The target is histidinol-phosphatase from Mycobacteriales.

Target sequence: MIALLEDGVPSVGVVSAPALQRRWWAAHGQGAFASVDGARPRRLSVSSVAELDSASLSFSSLSGWAQLGLRNRFIELTDAVWRARAYGDFLSYCLVAEGAVDIAAEPEVSVWDLAALDILVREAGGRLTSLDGAPGPHGGSAVATNALLHNEVLARLGGE

Starting minibinder sequence: RKLQLLVKDAEINIEIPLGKNSLEISMEEGENGQKELFLKVSKDGGSSYKEMRIDLSDLDEEERQKKIDEFLEEIEEILDQ

Modelled complex:
Amino acid sequence: MIALLEDGVPSVGVVSAPALQRRWWAAHGQGAFASVDGARPRRLSVSSVAELDSASLSFSSLSGWAQLGLRNRFIELTDAVWRARAYGDFLSYCLVAEGAVDIAAEPEVSVWDLAALDILVREAGGRLTSLDGAPGPHGGSAVATNALLHNEVLARLGGE
Amino acid sequence: RKLQLLVKDAEINIEIPLGKNSLEISMEEGENGQKELFLKVSKDGGSSYKEMRIDLSDLDEEERQKKIDEFLEEIEEILDQ
């Protein structure tokens, strides 16, 4: 993953997954894009899913949620959505940007792992914040959504 | 304006427009785990440029980031904003 930040804000991001023959990238004001097998890039857009019980959630693991005391809240979120899968790591957020899933969340994640994904999701029309609702990649945690679901997801995952 | 470049485990060649300037990033991993980062900033459609090749092999993350930050400081003078 490669990210250019201007005054702490991601403005360019590139994610390369050669094993999947996929690349995602975005730049401020230029949109988000992906290519498969080196094919012509396609423009990305988040989904239009507006109801949580119709949403698809992607996550990485359960252990990090437990360490923050959020395991029960996270499990309740998985019960509230239409389906949950553990695609994991960067891929969850790339799928949000593609509109293939609607919610991605991780309880602990570094700026090195998140900066490129922040601009990618935003340029696809989504939102990315920490669990505290702070925008951008610096909050130590991440929730990424199609924007329509964001406030409800934060409310359900909010800490004590 | 402060610029930061975060690089983590990517094989990539890309050119990114930054207004009338451009930033070229190339990162490749060799057969022996050699990693080289190439950075090139071109101004005004290539009328002037600065470039750097950074051997990331044998450098820890802090040392790598230091070299990248040094390059970004040099190019900030080129990128009139």

All structures and outcomes described here are computed predictions, and no binding was measured.

The first variant carries R1S, replacing a binder arginine that forms a salt bridge with target E6. Predicted binding is about the same, so the starting design is kept. The serine loses the bridge and only grazes target D7, which suggests that this charge pair at the end of the chain contributes little.

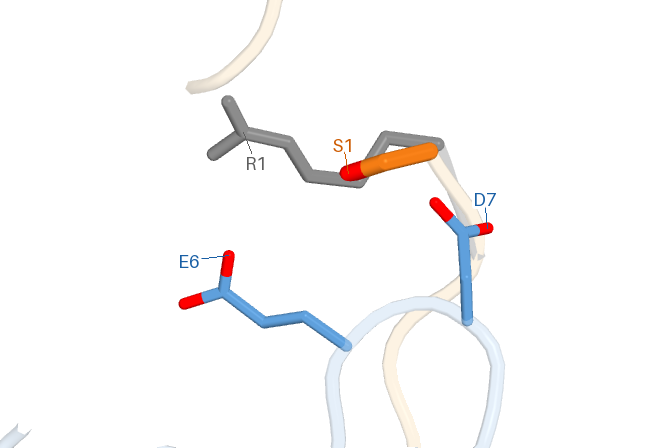
R1S is shown near target E6 and D7, with the old side chain in gray, the new one in orange and target residues in blue. Here and below, any dashes link polar atoms that lie close in one sampled model; the text counts only contacts that most of the models share.

R1I/K2M/E11Q changes three binder loop residues: R1 pairs with target E6, K2 hydrogen-bonds through its backbone to target D7, and E11 brushes target S16 and R23. The calculation disfavors this variant, and it is dropped. The binder cannot be placed reliably, so no new contacts explain the result. Losing both positive charges beside two acidic target residues is one possible cause.

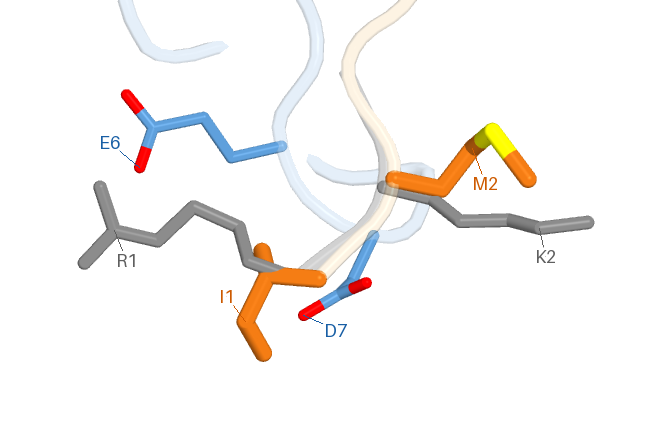
R1I and K2M are shown with target E6 and D7.

I14T puts a smaller, polar residue in the binder's second strand, where isoleucine rests against target V14 and W25. Computed binding hardly changes, and the mutation is not kept. Threonine retains the contact with target V14 but not W25, so reaching that tryptophan appears dispensable.

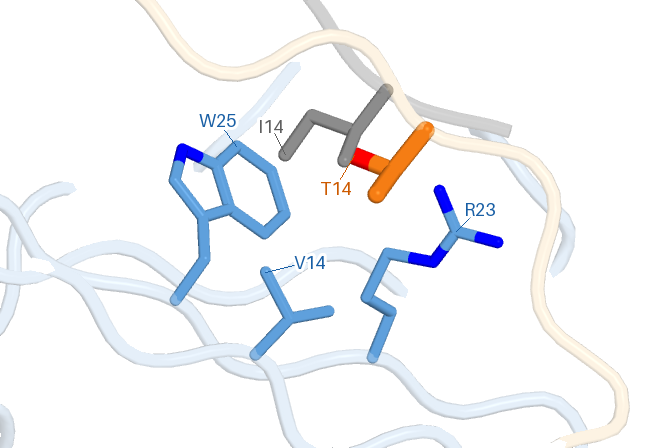
I14T is shown with target V14, R23 and W25.

R1S/L6F/E11D revisits binder loop positions 1 and 11 and alters the first strand. There, L6 makes a backbone hydrogen bond with target A3 and sits among target L5, V111 and W112. This variant is predicted to bind more tightly and becomes the best design so far. F6 keeps those contacts and also reaches target A115, while S1 and D11 only skim the target. Since R1S alone is neutral, fuller occupation of the hydrophobic patch by the ring is a likely reason, though E11D may contribute.

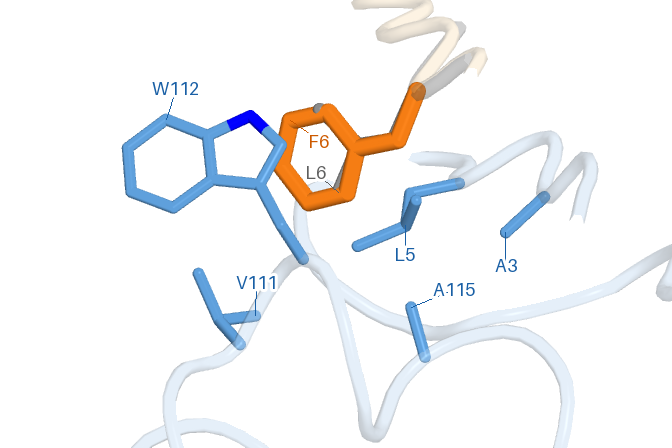
L6F is shown with target A3, L5, V111, W112 and A115.

L5R/I16N/I25F replaces residues on three binder strands that contact target L4, V12 and I2, respectively. It is expected to be a far weaker binder and is discarded. No dependable bound structure emerges. Putting charged or polar groups against nonpolar side chains is probably costly, and the phenylalanine may crowd its site, but these effects cannot be separated.

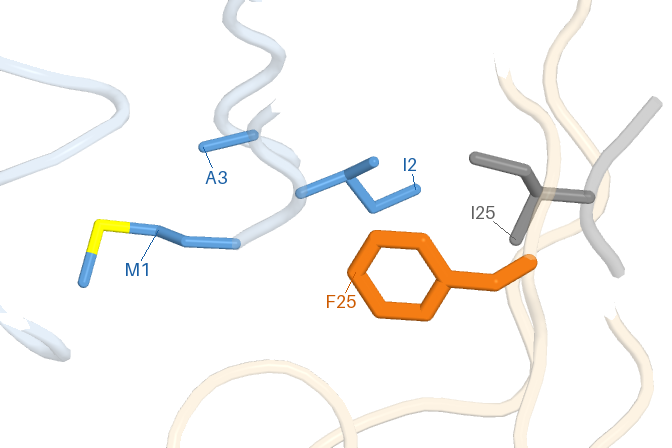
I25F is shown with target M1, I2 and A3.

I12H changes a binder loop residue that now lies against target I2 and S16. The mutation is predicted to strengthen binding and is carried forward. Histidine leans against target R23 and hydrogen-bonds to it, while binder D9 gains hydrogen bonds to the backbone of target M1. A flat ring with polar atoms may suit the neighborhood of an arginine better than isoleucine does.

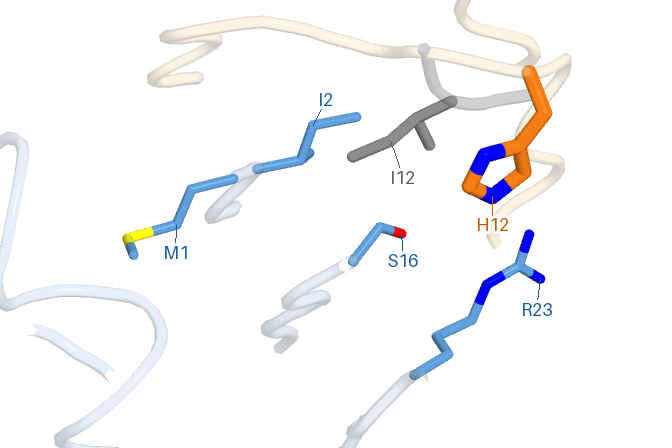
I12H is shown with target M1, I2, S16 and R23.

In Q4T/I14V, the binder residues replaced are Q4, whose backbone pairs with target L5, and I14, which now touches target I2 and V14. The variant is favored by the calculation, and both mutations stay. The new residues preserve these contacts, and binder I16 gains one with target L4. Threonine's preference for strands may steady the backbone pairing, or the smaller valine may let its neighbors settle closer.

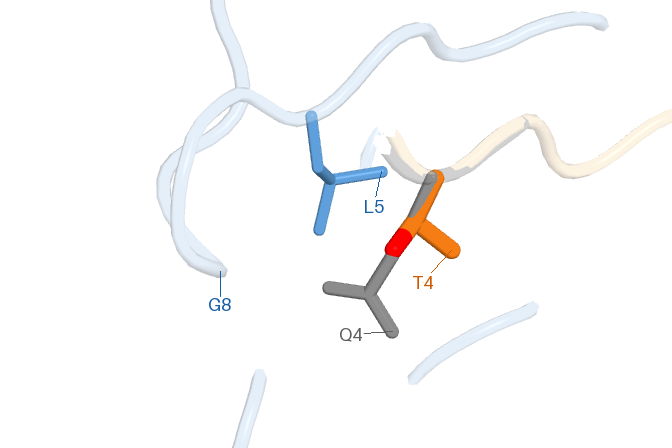
Q4T is shown with target L5 and G8.

K2R/K66R/L72M alters binder K2, with its backbone bonds to target D7, and two helix residues that have no lasting target contact. The combination is computed to be favorable and becomes the best design so far. R2 keeps the same bonds, R66 stays out of contact, and M72 just reaches target L4, which binder L3 no longer contacts. These small shifts do not explain the gain.

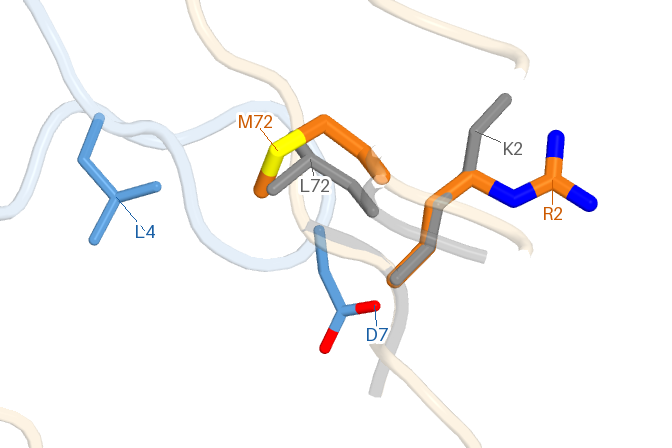
K2R and L72M are shown with target L4 and D7.

S1N/V7I/E61F changes binder V7, which rests on target I2, along with S1 and E61, which graze target D7 and W112, respectively. This variant is predicted to bind more weakly and is set aside. Yet N1 gains a backbone hydrogen bond to target D7, I7 still meets target I2, and F61 lies against target W112. The contacts offer no clear cause, showing that added contacts need not improve a prediction.

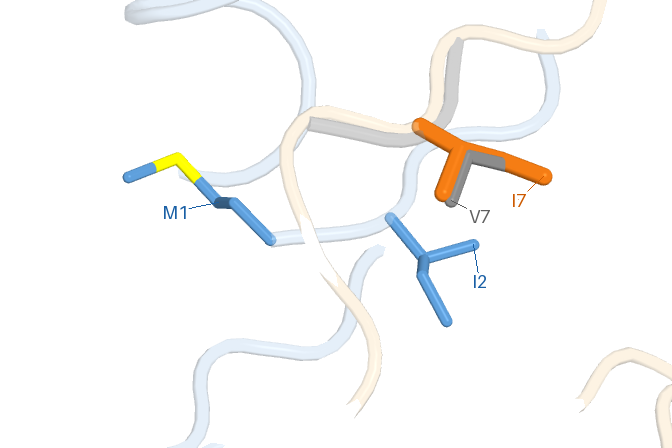
V7I is shown with target M1 and I2.

D9G/N21Y/E61D involves binder D9, backbone-bonded to target M1, N21, which is out of contact, and E61, at the fringe of target W112. The calculation is essentially indifferent, and none of the mutations is kept. G9 loses the backbone bond, Y21 and D61 add nothing, and binder H12 shifts from target R23 to I2. The loop around positions 9 to 12 may have several comparable arrangements.

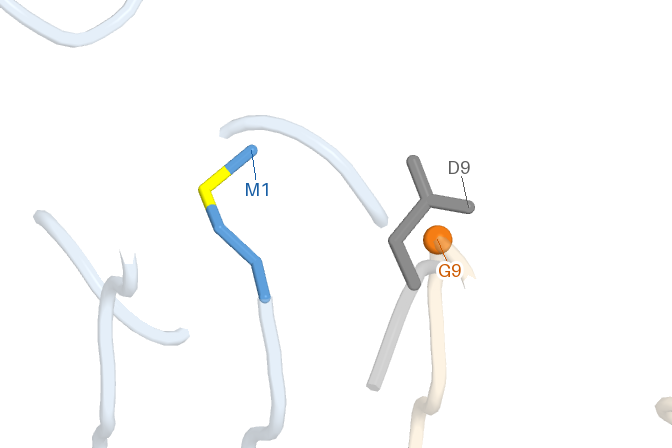
D9G is shown with target M1.

R2Y/D11K replaces binder R2, backbone-bonded to target D7, and D11, which lightly touches target S16 and P18. Together the mutations are predicted to weaken binding, so they are dropped. Y2 keeps the backbone bonds, and K11 contacts target S16 and P18 more fully. Charge may be responsible, since the variant removes a positive group near target E6 and D7 and adds one near target R23.

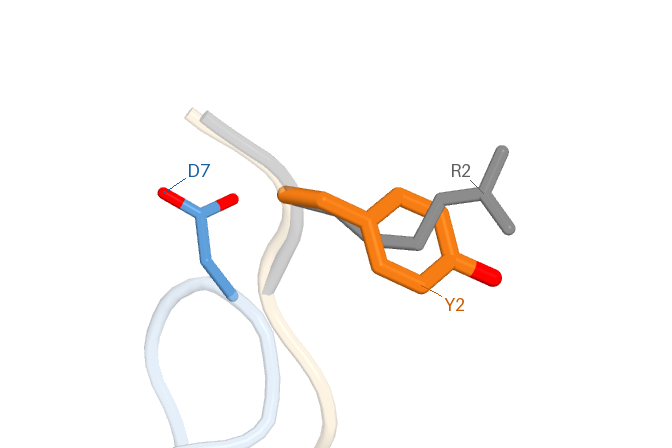
R2Y is shown with target D7.

A10V/R64Q/K67R enlarges a binder loop alanine that touches target I2 and changes two helix residues with no persistent target contact. The result is expected to be a stronger binder, and all three mutations are adopted. V10 still meets target I2, the helix residues remain out of contact, and binder D9 loses its backbone bond to target M1. Valine may fit more snugly against the isoleucine, although its effect is not isolated.

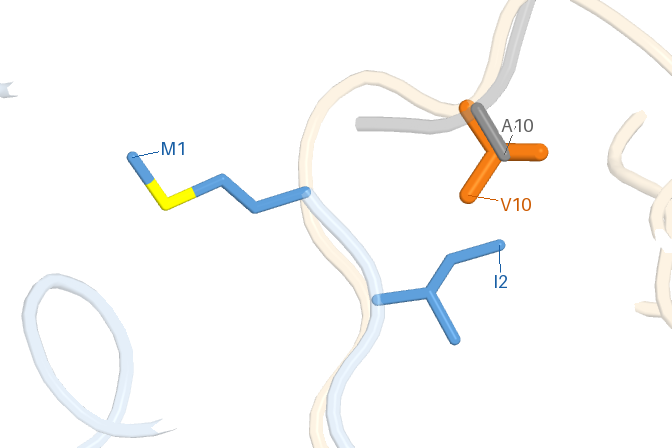
A10V is shown with target M1 and I2.

F6L/H12F/V14I changes binder F6 in the hydrophobic patch, H12 against target R23, and V14 against target I2. It is computed to be unfavorable, leaving the best design so far unchanged. L6 no longer reaches target A115, F12 spreads over target I2, V14, S16 and R23, and I14 moves to target V14. Binder D11 also loses a hydrogen bond it has acquired with target S16, while binder Q65 gains one with target W112. A less filled patch and a less polar loop are both plausible causes.

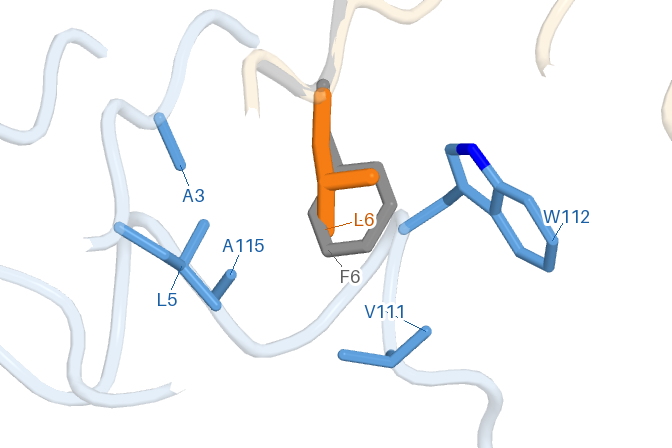
F6L is shown with target A3, L5, V111, W112 and A115.

E15D/E61D/D80E swaps acidic residues in the binder's second strand and helix, of which only E61 even brushes the target, at W112. Predicted binding stays about level, and the variant is not retained. None of the new residues holds a target contact, and their unchanged charge probably helps explain the lack of effect.

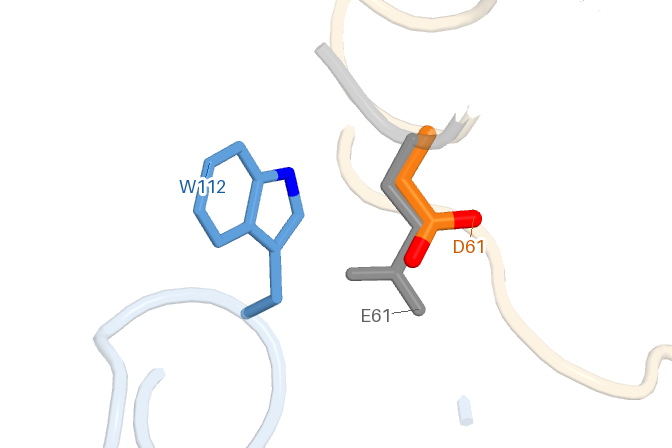
E61D is shown with target W112.

P17N replaces a proline in the binder's second strand that has no stable target contact. The mutation is computed to be roughly neutral and is left out. Asparagine makes no lasting contact either, and although binder H12 regains its hydrogen bond to target R23, that appears to make little difference.

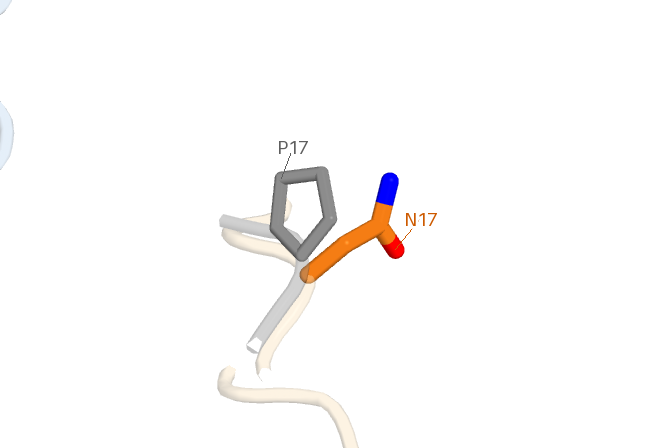
P17N is shown with no target residue close enough to draw.

The best design overall is the one produced by A10V/R64Q/K67R, and it is predicted to bind far more tightly than the start, with a confidently modelled interface. In total it carries R1S/K2R/Q4T/L6F/A10V/E11D/I12H/I14V/R64Q/K66R/K67R/L72M.

Final sequence: SRLTLFVKDVDHNVEIPLGKNSLEISMEEGENGQKELFLKVSKDGGSSYKEMRIDLSDLDEEEQQRRIDEFMEEIEEILDQ

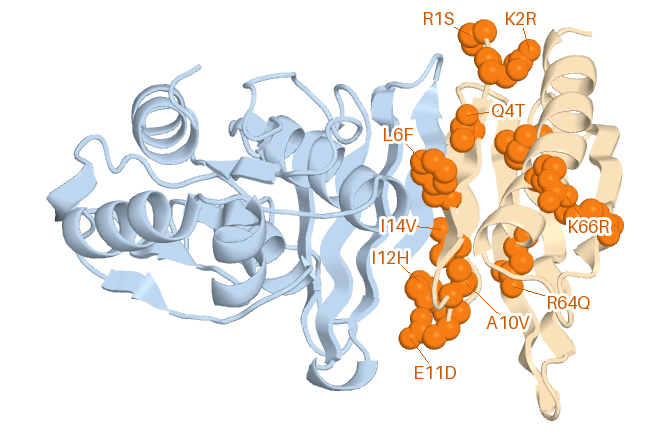
The final complex is shown with the target in pale blue, the binder in pale orange and the side chains that differ from the start as orange spheres.

For this target, the predictions favor a binder strand running alongside the target's own, with the backbones of binder positions 2, 4, 6 and 8 bonded to target D7, L5, A3 and M1. At binder position 6, variants with phenylalanine fare better than those with leucine, and the ring spans target L5, V111, W112 and A115. Binder K8 adds a salt bridge to target D113. Aliphatic side chains cover the nonpolar surface: binder V7, V10, V14 and I25 surround target I2, and binder I16 meets target L4 and V12.

Histidine at binder position 12, beside target R23, is the only mutation favored in isolation. Arginine at position 2, threonine at 4 and aspartate at 11 belong to favored combinations, while the salt bridge from position 1 seems optional. The changes to avoid are also inferred from combinations: losing the positive charge at binder position 2, adding one at 11, putting charged or polar residues at 5 and 16, and adding bulk at 7, 12, 25 or 61 simply to make more contact.